# A nanobody against a DUF3006 domain-containing protein

## The starting design

The starting design is a 116-residue nanobody (VHH) with no reliably predicted position on its target, a DUF3006 domain-containing protein. All structures and binding effects here are computed predictions, not experimental findings.

Target sequence, possibly one domain of the protein: MDGTYTGVVDRIEDGEIAVILLEEDEQVIEQVDIPADRLPEPARTDGGVLSVTLEDSEVVSMEYRPDATRERRESVQEKLDRLSERLSDREE

Starting nanobody: QLQLVESGGGLVQAGGSLRLSCTASGSTHFMGWFRQGPGKEREFVAVIGWSGRNIYYVDSVKGRFTISRDNAKNTLYLQMNSLKSEDTAVYYCAAADYYYAYLDYWGKGTRVTVSS

Predicted starting complex, target first:
Amino acid sequence: MDGTYTGVVDRIEDGEIAVILLEEDEQVIEQVDIPADRLPEPARTDGGVLSVTLEDSEVVSMEYRPDATRERRESVQEKLDRLSERLSDREE
Amino acid sequence: QLQLVESGGGLVQAGGSLRLSCTASGSTHFMGWFRQGPGKEREFVAVIGWSGRNIYYVDSVKGRFTISRDNAKNTLYLQMNSLKSEDTAVYYCAAADYYYAYLDYWGKGTRVTVSS
């Protein structure tokens, strides 16, 4: 697997292993696990957005995307705010 | 298939405290609490991201309720303090598999009754 992908930090397990979800066309296509200390410091949080470059399915570089991170977090917040409306519609 | 099991509901007097738990059968990202009071629509209460940093509450519970999680146990908590009669509801646990998934998994609920 070669190329540059959008990656989202899903979680950091035990403070040691970062779980990164790789996207294509806003769909998760792959998961990579890397040591958390390889993450750029600003991305060491869930929801951090990265550009991830792979060679032979190995992560060779990552670049933190601060604007994409903020945009993604706002989108998630909007989805969470709308859950109350959706559940109300399903109650009947 | 992810399973969620709530516990900790019961009868409590107004001004009292109660702690709800929800155990997930596997790893999750967002987890949250929703509630449905008698004759009311189900409403959002609180949600927490996997890291514990992305926390959101409905205004009516801010300062009284605290959401938290223990990822080693796949367990979500809701500490409810200064309970009021309007907090009477069935409380539901909900979860999402990963950061930007929808909350697609739901527990069966645990009943909380706050008496005056």

Numbering runs sequentially along each chain and follows no antibody scheme. Each step mutates the working design, the best nanobody so far.

## The binder's framework and loops

Step 1. With glycine in place of Val47 and valine in place of Tyr56, the complex is predicted to form less readily. Both mutations shrink side chains flanking CDR2, but neither design docks clearly enough for contacts to explain the loss.

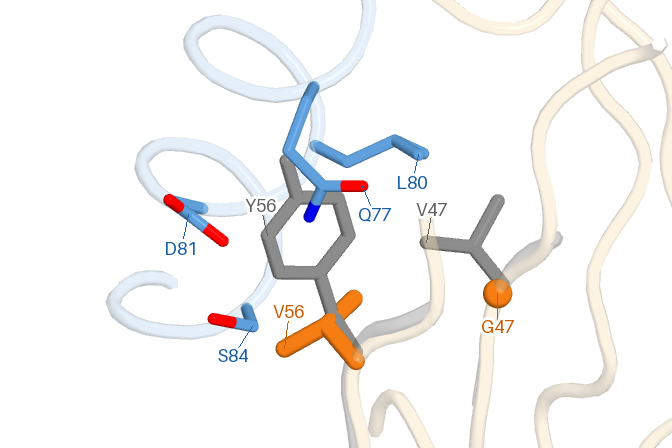
Glycine in place of Val47 and valine in place of Tyr56 near target Gln77, Leu80 and Asp81, with the old binder laid onto the new pose, old side chains gray, new ones orange and target residues blue. Here and below, any dashes link polar atoms that lie close in one sampled model; the text counts only contacts that most of the models share.

Step 2. With tyrosine in place of both Ser27 and Asn54, the target is expected to be bound worse than by the working design. Small polar groups in CDR1 and CDR2 become large rings, and the placement stays too uncertain to show why this hurts.

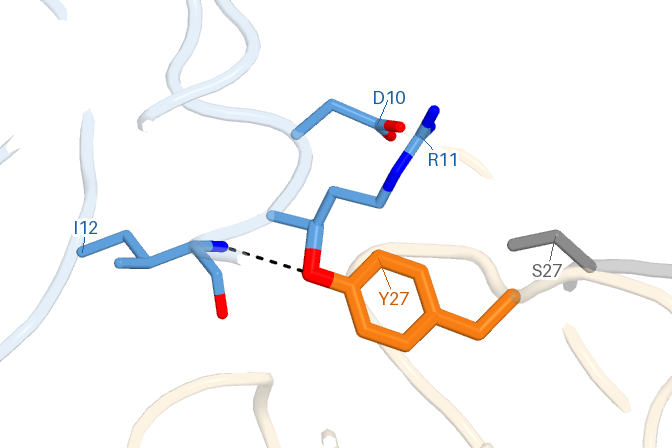
Tyrosine in place of Ser27, with target Asp10, Arg11 and Ile12.

Step 3. With aspartate in place of Ser27 and lysine in place of Ser51, predicted binding is reduced. The added charges have no identifiable partners, as the nanobody still lacks a settled position.

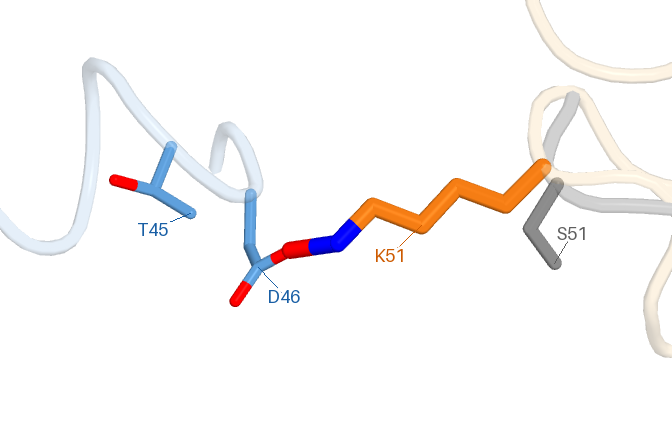
Lysine in place of Ser51 near target Thr45 and Asp46, with the old binder laid onto the new pose.

Step 4. With asparagine in place of Tyr100 and glutamate in place of Leu103, the modelled complex forms less readily. CDR3 becomes more polar, again with no dependable contacts to interpret. The starting nanobody remains the working design.

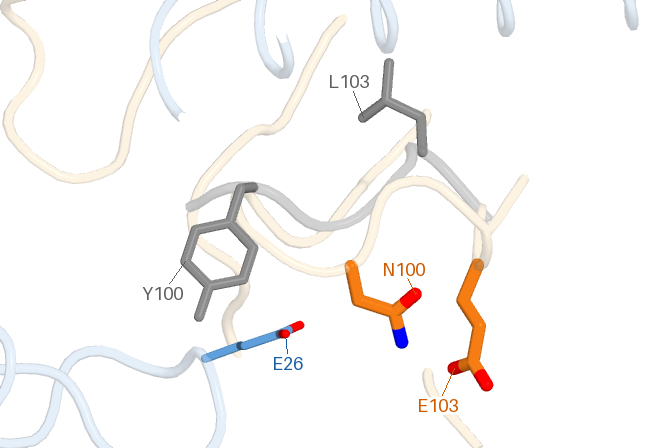
Asparagine in place of Tyr100 and glutamate in place of Leu103, with target Glu26 and the old binder laid onto the new pose.

## CDR3 and the target's strands

Step 5. With glycine in place of Ser51 and arginine in place of Tyr98, the target is expected to be bound better than by the working design. The nanobody now takes a defined position, its Arg98 lying against target Leu21. Binder Gly51 makes no lasting contact, though glycine may let CDR2 bend more easily. Either mutation could be responsible, and both are carried forward.

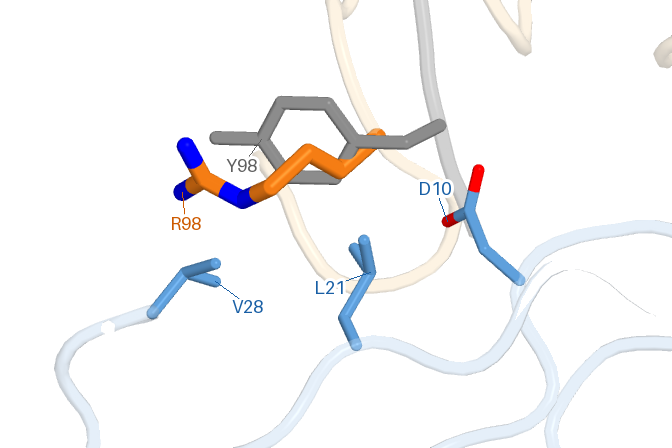
Arginine in place of Tyr98, with target Asp10, Leu21 and Val28.

Step 6. With arginine in place of Tyr99 and glycine in place of Tyr100, predicted binding is greatly reduced. In the working design, Tyr99 hydrogen-bonds through its backbone to target Asp10 and rests against target Asp46, Gly47 and Val76. Tyr100 covers target Val8, Gly47, Arg72 and Val76 and hydrogen-bonds to the Gly47 backbone. The variant loses its defined position, suggesting that one or both rings anchor CDR3.

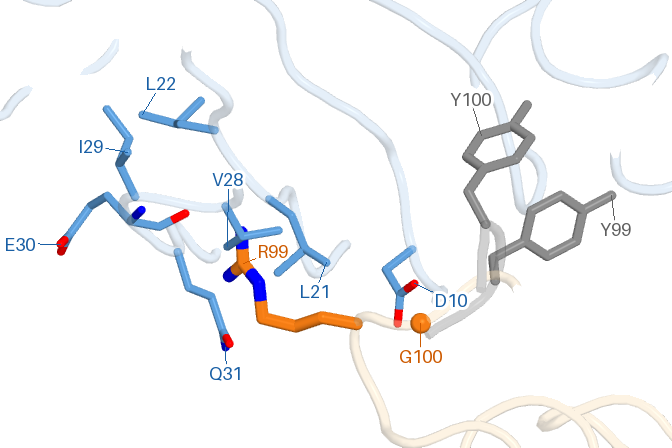
Arginine in place of Tyr99 and glycine in place of Tyr100, laid onto the earlier pose, with target Asp10, Leu21 and Val28 to Gln31.

Step 7. With glutamate in place of Tyr99 and phenylalanine in place of Tyr100, the complex is predicted to form far less readily. Docking again becomes uncertain. Glutamate may be repelled by target Asp10 and Asp46, while phenylalanine lacks the hydroxyl that probably bonds to target Gly47. Both tyrosines stay.

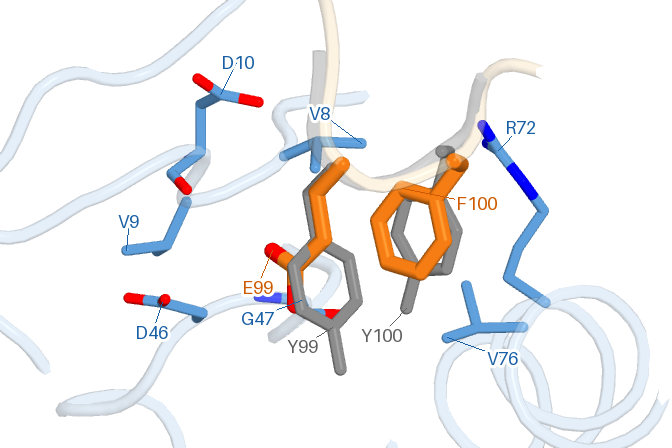
Glutamate in place of Tyr99 and phenylalanine in place of Tyr100, laid onto the earlier pose, with target Asp10, Asp46, Gly47 and Val76.

## The helical face and neighbouring strands

Step 8. With arginine in place of Tyr56 and aspartate in place of Tyr102, the target is expected to be bound better than by the working design. The tyrosines simply lean on target Leu80 and Lys79, respectively. Arg56 keeps the Leu80 contact and adds a hydrogen bond to target Gln77 and a salt bridge to target Asp81, while Asp102 forms a salt bridge with Lys79. Binder Val47 and Asn54 also reach the helix, although Ala101 loses its backbone bond to target Lys79. Matching the helix's charges plausibly explains the gain, and both mutations are kept.

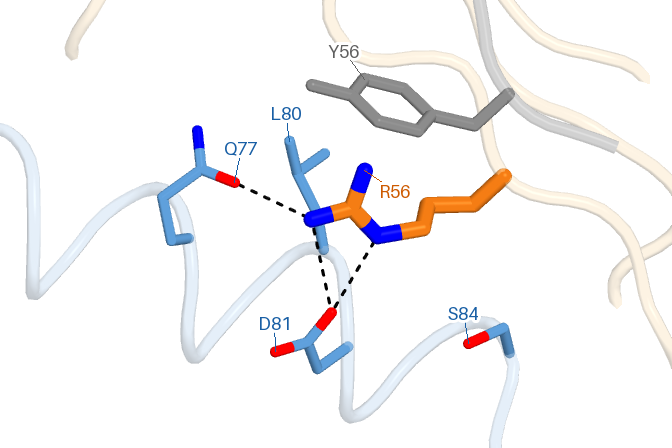
Arginine in place of Tyr56, with target Gln77, Leu80, Asp81 and Ser84.

Step 9. With glutamate in place of Asp97 and tyrosine in place of Arg98, predicted binding is enhanced. Local contacts do not explain this: position 97 still only grazes target Asp10, and position 98 still lies against target Leu21. Elsewhere, hydrogen bonds appear from binder Trp50 to the target's Ile12 backbone, from Asn54 to target Asp46, and from the Tyr100 backbone to target Lys79. These may outweigh the lost packing of binder His29 and Val47 and the lost bond from Tyr100 to target Gly47. Both mutations join the working design.

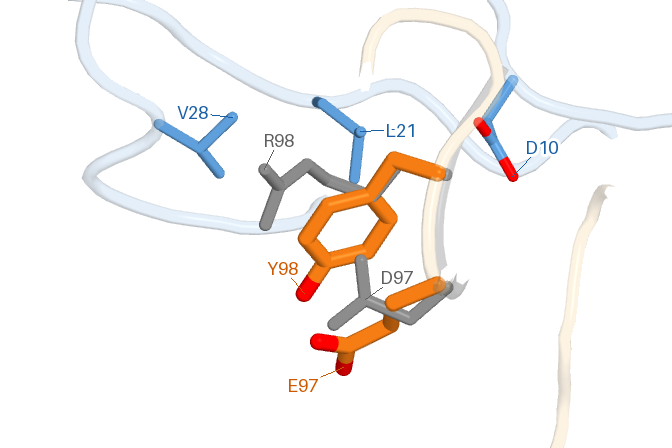
Glutamate in place of Asp97 and tyrosine in place of Arg98, with target Asp10, Leu21 and Val28.

Step 10. With tyrosine in place of Arg56 and valine in place of Tyr99, the modelled complex forms less readily. Tyr56 lets go of target Gln77, Leu80 and Asp81. Val99 keeps the backbone bond to target Asp10 but no longer reaches target Asp46, Arg73 or Val76. The nanobody shifts, and its Phe30 leaves the helix. Neither mutation is kept.

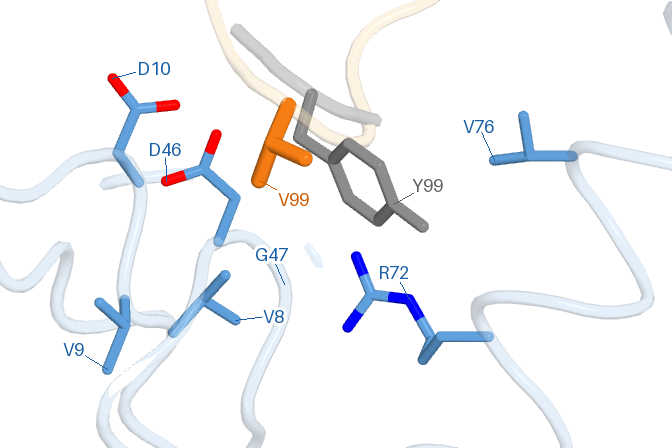
Valine in place of Tyr99, with target Asp10, Asp46, Gly47 and Val76.

Step 11. With glycine in place of Tyr99 and isoleucine in place of Tyr100, the target is expected to be bound far worse than by the working design. The backbone bonds to target Asp10 and Lys79 survive, but side-chain packing vanishes at both positions, and binder His29 loses target Asp46. Backbone bonds alone appear insufficient here, and the tyrosines stay.

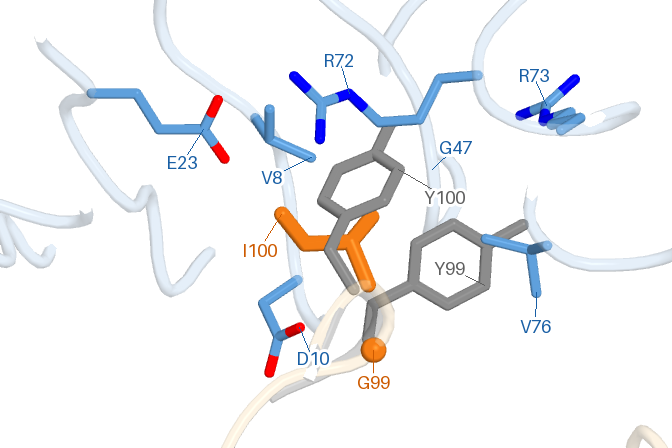
Glycine in place of Tyr99 and isoleucine in place of Tyr100, with target Val8, Asp10, Arg72 and Val76.

## The target's Asp46 loop and its surroundings

Step 12. With aspartate in place of Ser27 and lysine in place of Arg53, predicted binding is essentially unaltered. Asp27 turns a glancing contact with target Arg11 into a salt bridge, but sits near the like charge of target Glu13. Lys53 gives up arginine's hydrogen bond to target Thr45 and salt bridge with target Asp46. Gains and losses may cancel, and the working design stands.

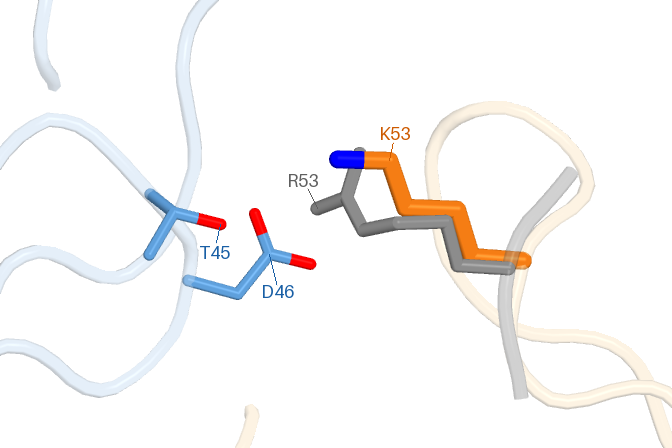
Lysine in place of Arg53, with target Thr45 and Asp46.

Step 13. With tyrosine in place of Arg56 and glycine in place of Tyr99, the complex is predicted to form far less readily. The variant cannot be placed reliably, perhaps because it lacks both the charge facing target Asp81 and the ring spanning the target's loop and helix. It is set aside.

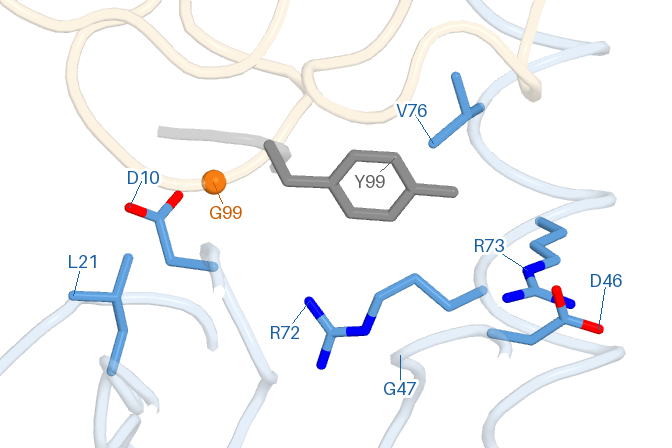
Glycine in place of Tyr99, with target Asp10, Asp46, Gly47, Arg73 and Val76.

Step 14. With phenylalanine in place of His29 and tyrosine in place of Arg56, the target is expected to be bound far worse than by the working design. Phe29 lies against target Asp10, Arg11 and Asp46 but cannot make histidine's hydrogen bonds to Asp46 and the Asp10 backbone. Tyr56 holds target Gln77 and Leu80 but loses the Asp81 salt bridge. Binder Trp50, Arg53 and Asn54 also shed hydrogen bonds. The added packing apparently cannot compensate, and neither mutation is kept.

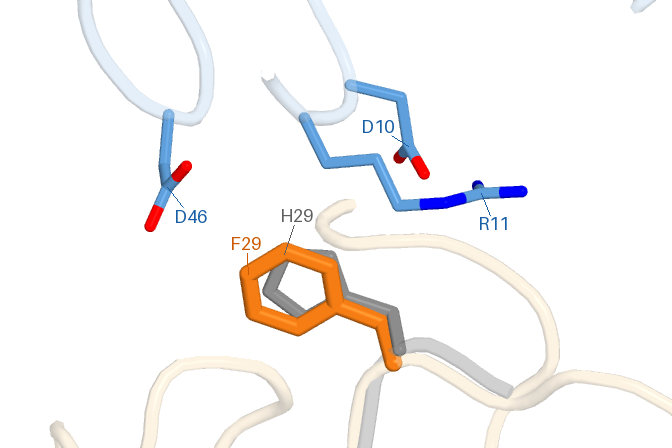
Phenylalanine in place of His29, with target Asp10, Arg11 and Asp46.

Step 15. With tyrosine in place of Arg56 and glycine in place of Ala101, predicted binding is reduced. Tyr56 again retains target Gln77 and Leu80 without pairing with Asp81. Ala101 only brushes target Lys79, so the missing salt bridge is the likelier cause, although glycine could also loosen CDR3. The working design is unchanged.

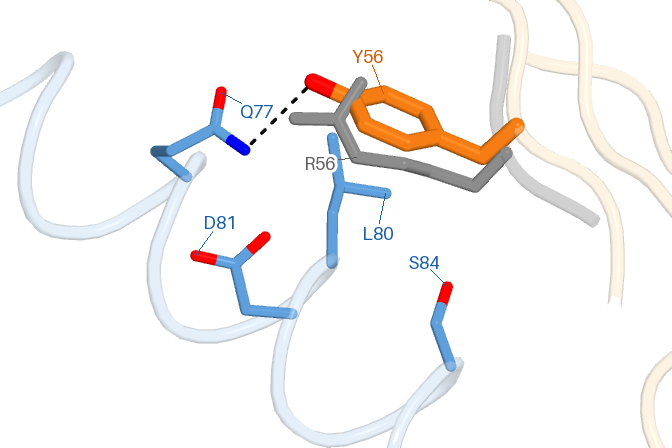
Tyrosine in place of Arg56, with target Gln77, Leu80, Asp81 and Ser84.

Step 16. With aspartate in place of Trp50 and leucine in place of Arg53, the modelled complex forms far less readily. Tryptophan rests on target Arg11 and bonds to the target's Ile12 backbone, whereas the short aspartate hardly reaches Arg11. Leucine offers no polar group to target Thr45 or Asp46 and falls out of contact. Both mutations are dropped.

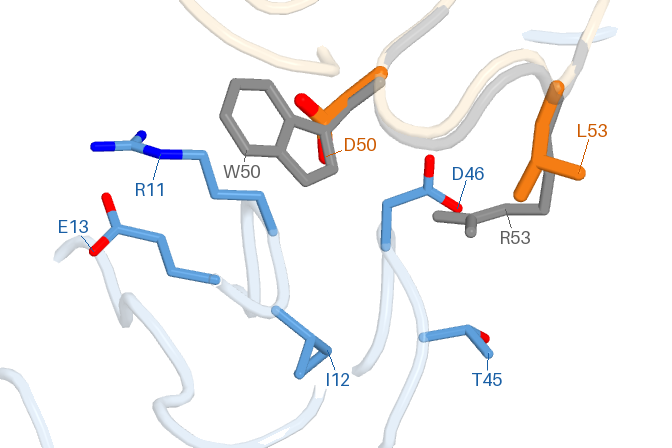
Aspartate in place of Trp50 and leucine in place of Arg53, with target Arg11, Ile12, Thr45 and Asp46.

## Between the target's loop and helix

Step 17. With threonine in place of Asn54 and leucine in place of Tyr99, the target is expected to be bound worse than by the working design. Thr54 loses the hydrogen bonds to target Asp46 and Gln77 and only skims target Leu80. Leu99 keeps target Asp10 and Asp46 but misses Gly47, Arg73 and Val76. Neither seems able to bridge loop and helix, and neither is kept.

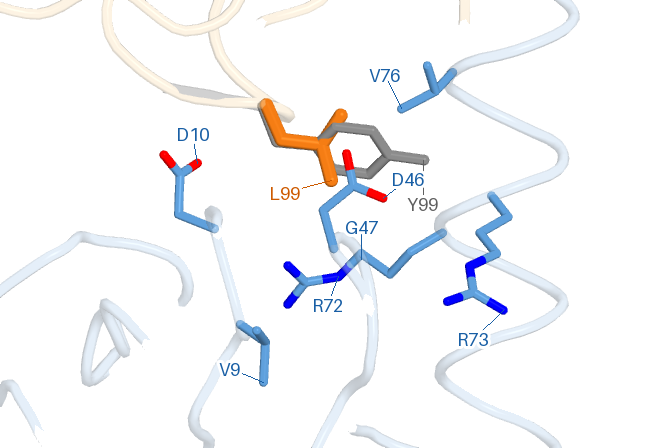
Leucine in place of Tyr99, with target Asp10, Asp46, Gly47, Arg73 and Val76.

Step 18. With proline in place of both Tyr98 and Tyr99, predicted binding is greatly reduced. No clear docking remains. Proline removes the aromatic surfaces facing target Leu21 and Val76, constrains the loop, and lacks the backbone NH that may bond to target Asp10. The variant is discarded.

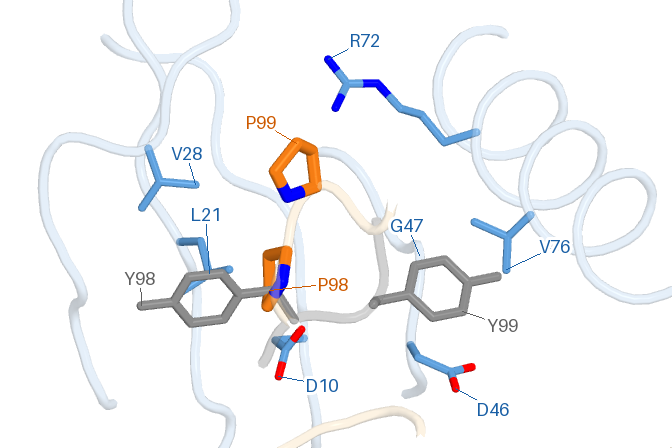
Proline in place of Tyr98 and Tyr99, laid onto the earlier pose, with target Asp10, Leu21, Asp46 and Val76.

Step 19. With phenylalanine in place of both His29 and Tyr99, the complex is predicted to form about as readily. Phe99 reproduces tyrosine's contacts, suggesting that the ring matters more than the hydroxyl. Phe29 trades hydrogen bonds for packing as in step 14, which points to the loss of Arg56 as the main problem in that step. The working design stands.

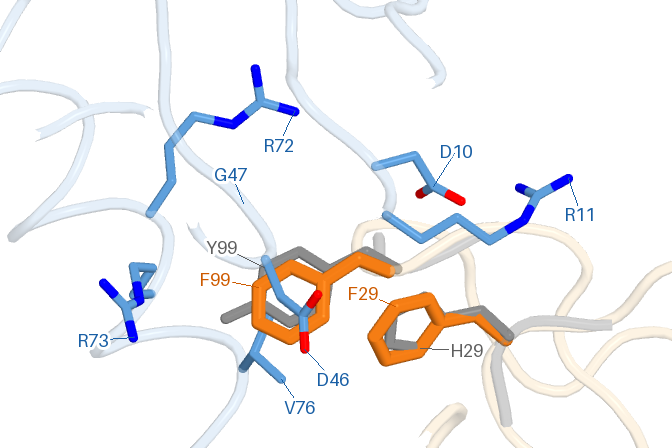
Phenylalanine in place of His29 and Tyr99, with target Asp10, Arg11, Asp46 and Val76.

## The whole interface

The best design comes from step 9 and is predicted to bind far better than the start, through a well-defined interface. It differs from the start in carrying Gly51, Arg56, Glu97 and Asp102.

Final nanobody: QLQLVESGGGLVQAGGSLRLSCTASGSTHFMGWFRQGPGKEREFVAVIGWGGRNIRYVDSVKGRFTISRDNAKNTLYLQMNSLKSEDTAVYYCAAAEYYYADLDYWGKGTRVTVSS

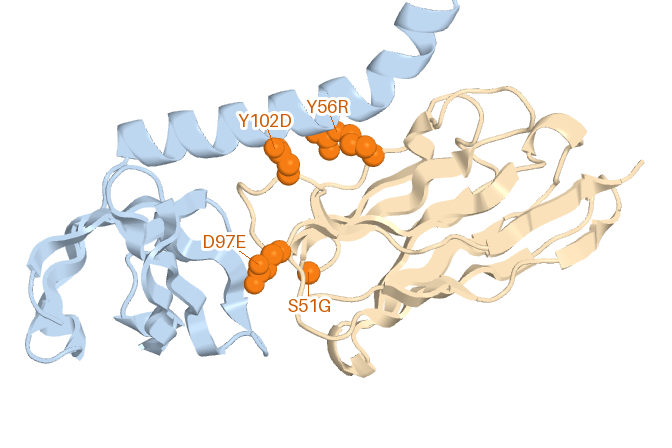
The final complex, with the target pale blue, the binder pale orange and side chains that differ from the start as orange spheres.

Because mutations come in pairs, the role of any single position is an inference. The predictions favor an aromatic CDR3: tyrosine or phenylalanine at binder position 99 between the target's Asp46 loop and helix, Tyr100 against target Val8 and Arg72, and a large side chain at 98 over target Leu21. Along the helix they favor complementary charges, with binder Arg56 facing target Asp81 and binder Asp102 facing target Lys79. Binder Phe30, Glu43 and Phe44 cover the helix's hydrophobic Val76, Leu80, Leu83 and Leu87.

In CDR2, they favor the broad Trp50 ring on target Arg11, the positive Arg53 at target Asp46, and the Asn54 amide linking target Asp46 and Gln77. Binder positions 27 and 29 look more tolerant. The predictions disfavor small, aliphatic or charged residues at 99, prolines at 98 and 99, tyrosine in place of Arg56, and removing Trp50 and Arg53 together.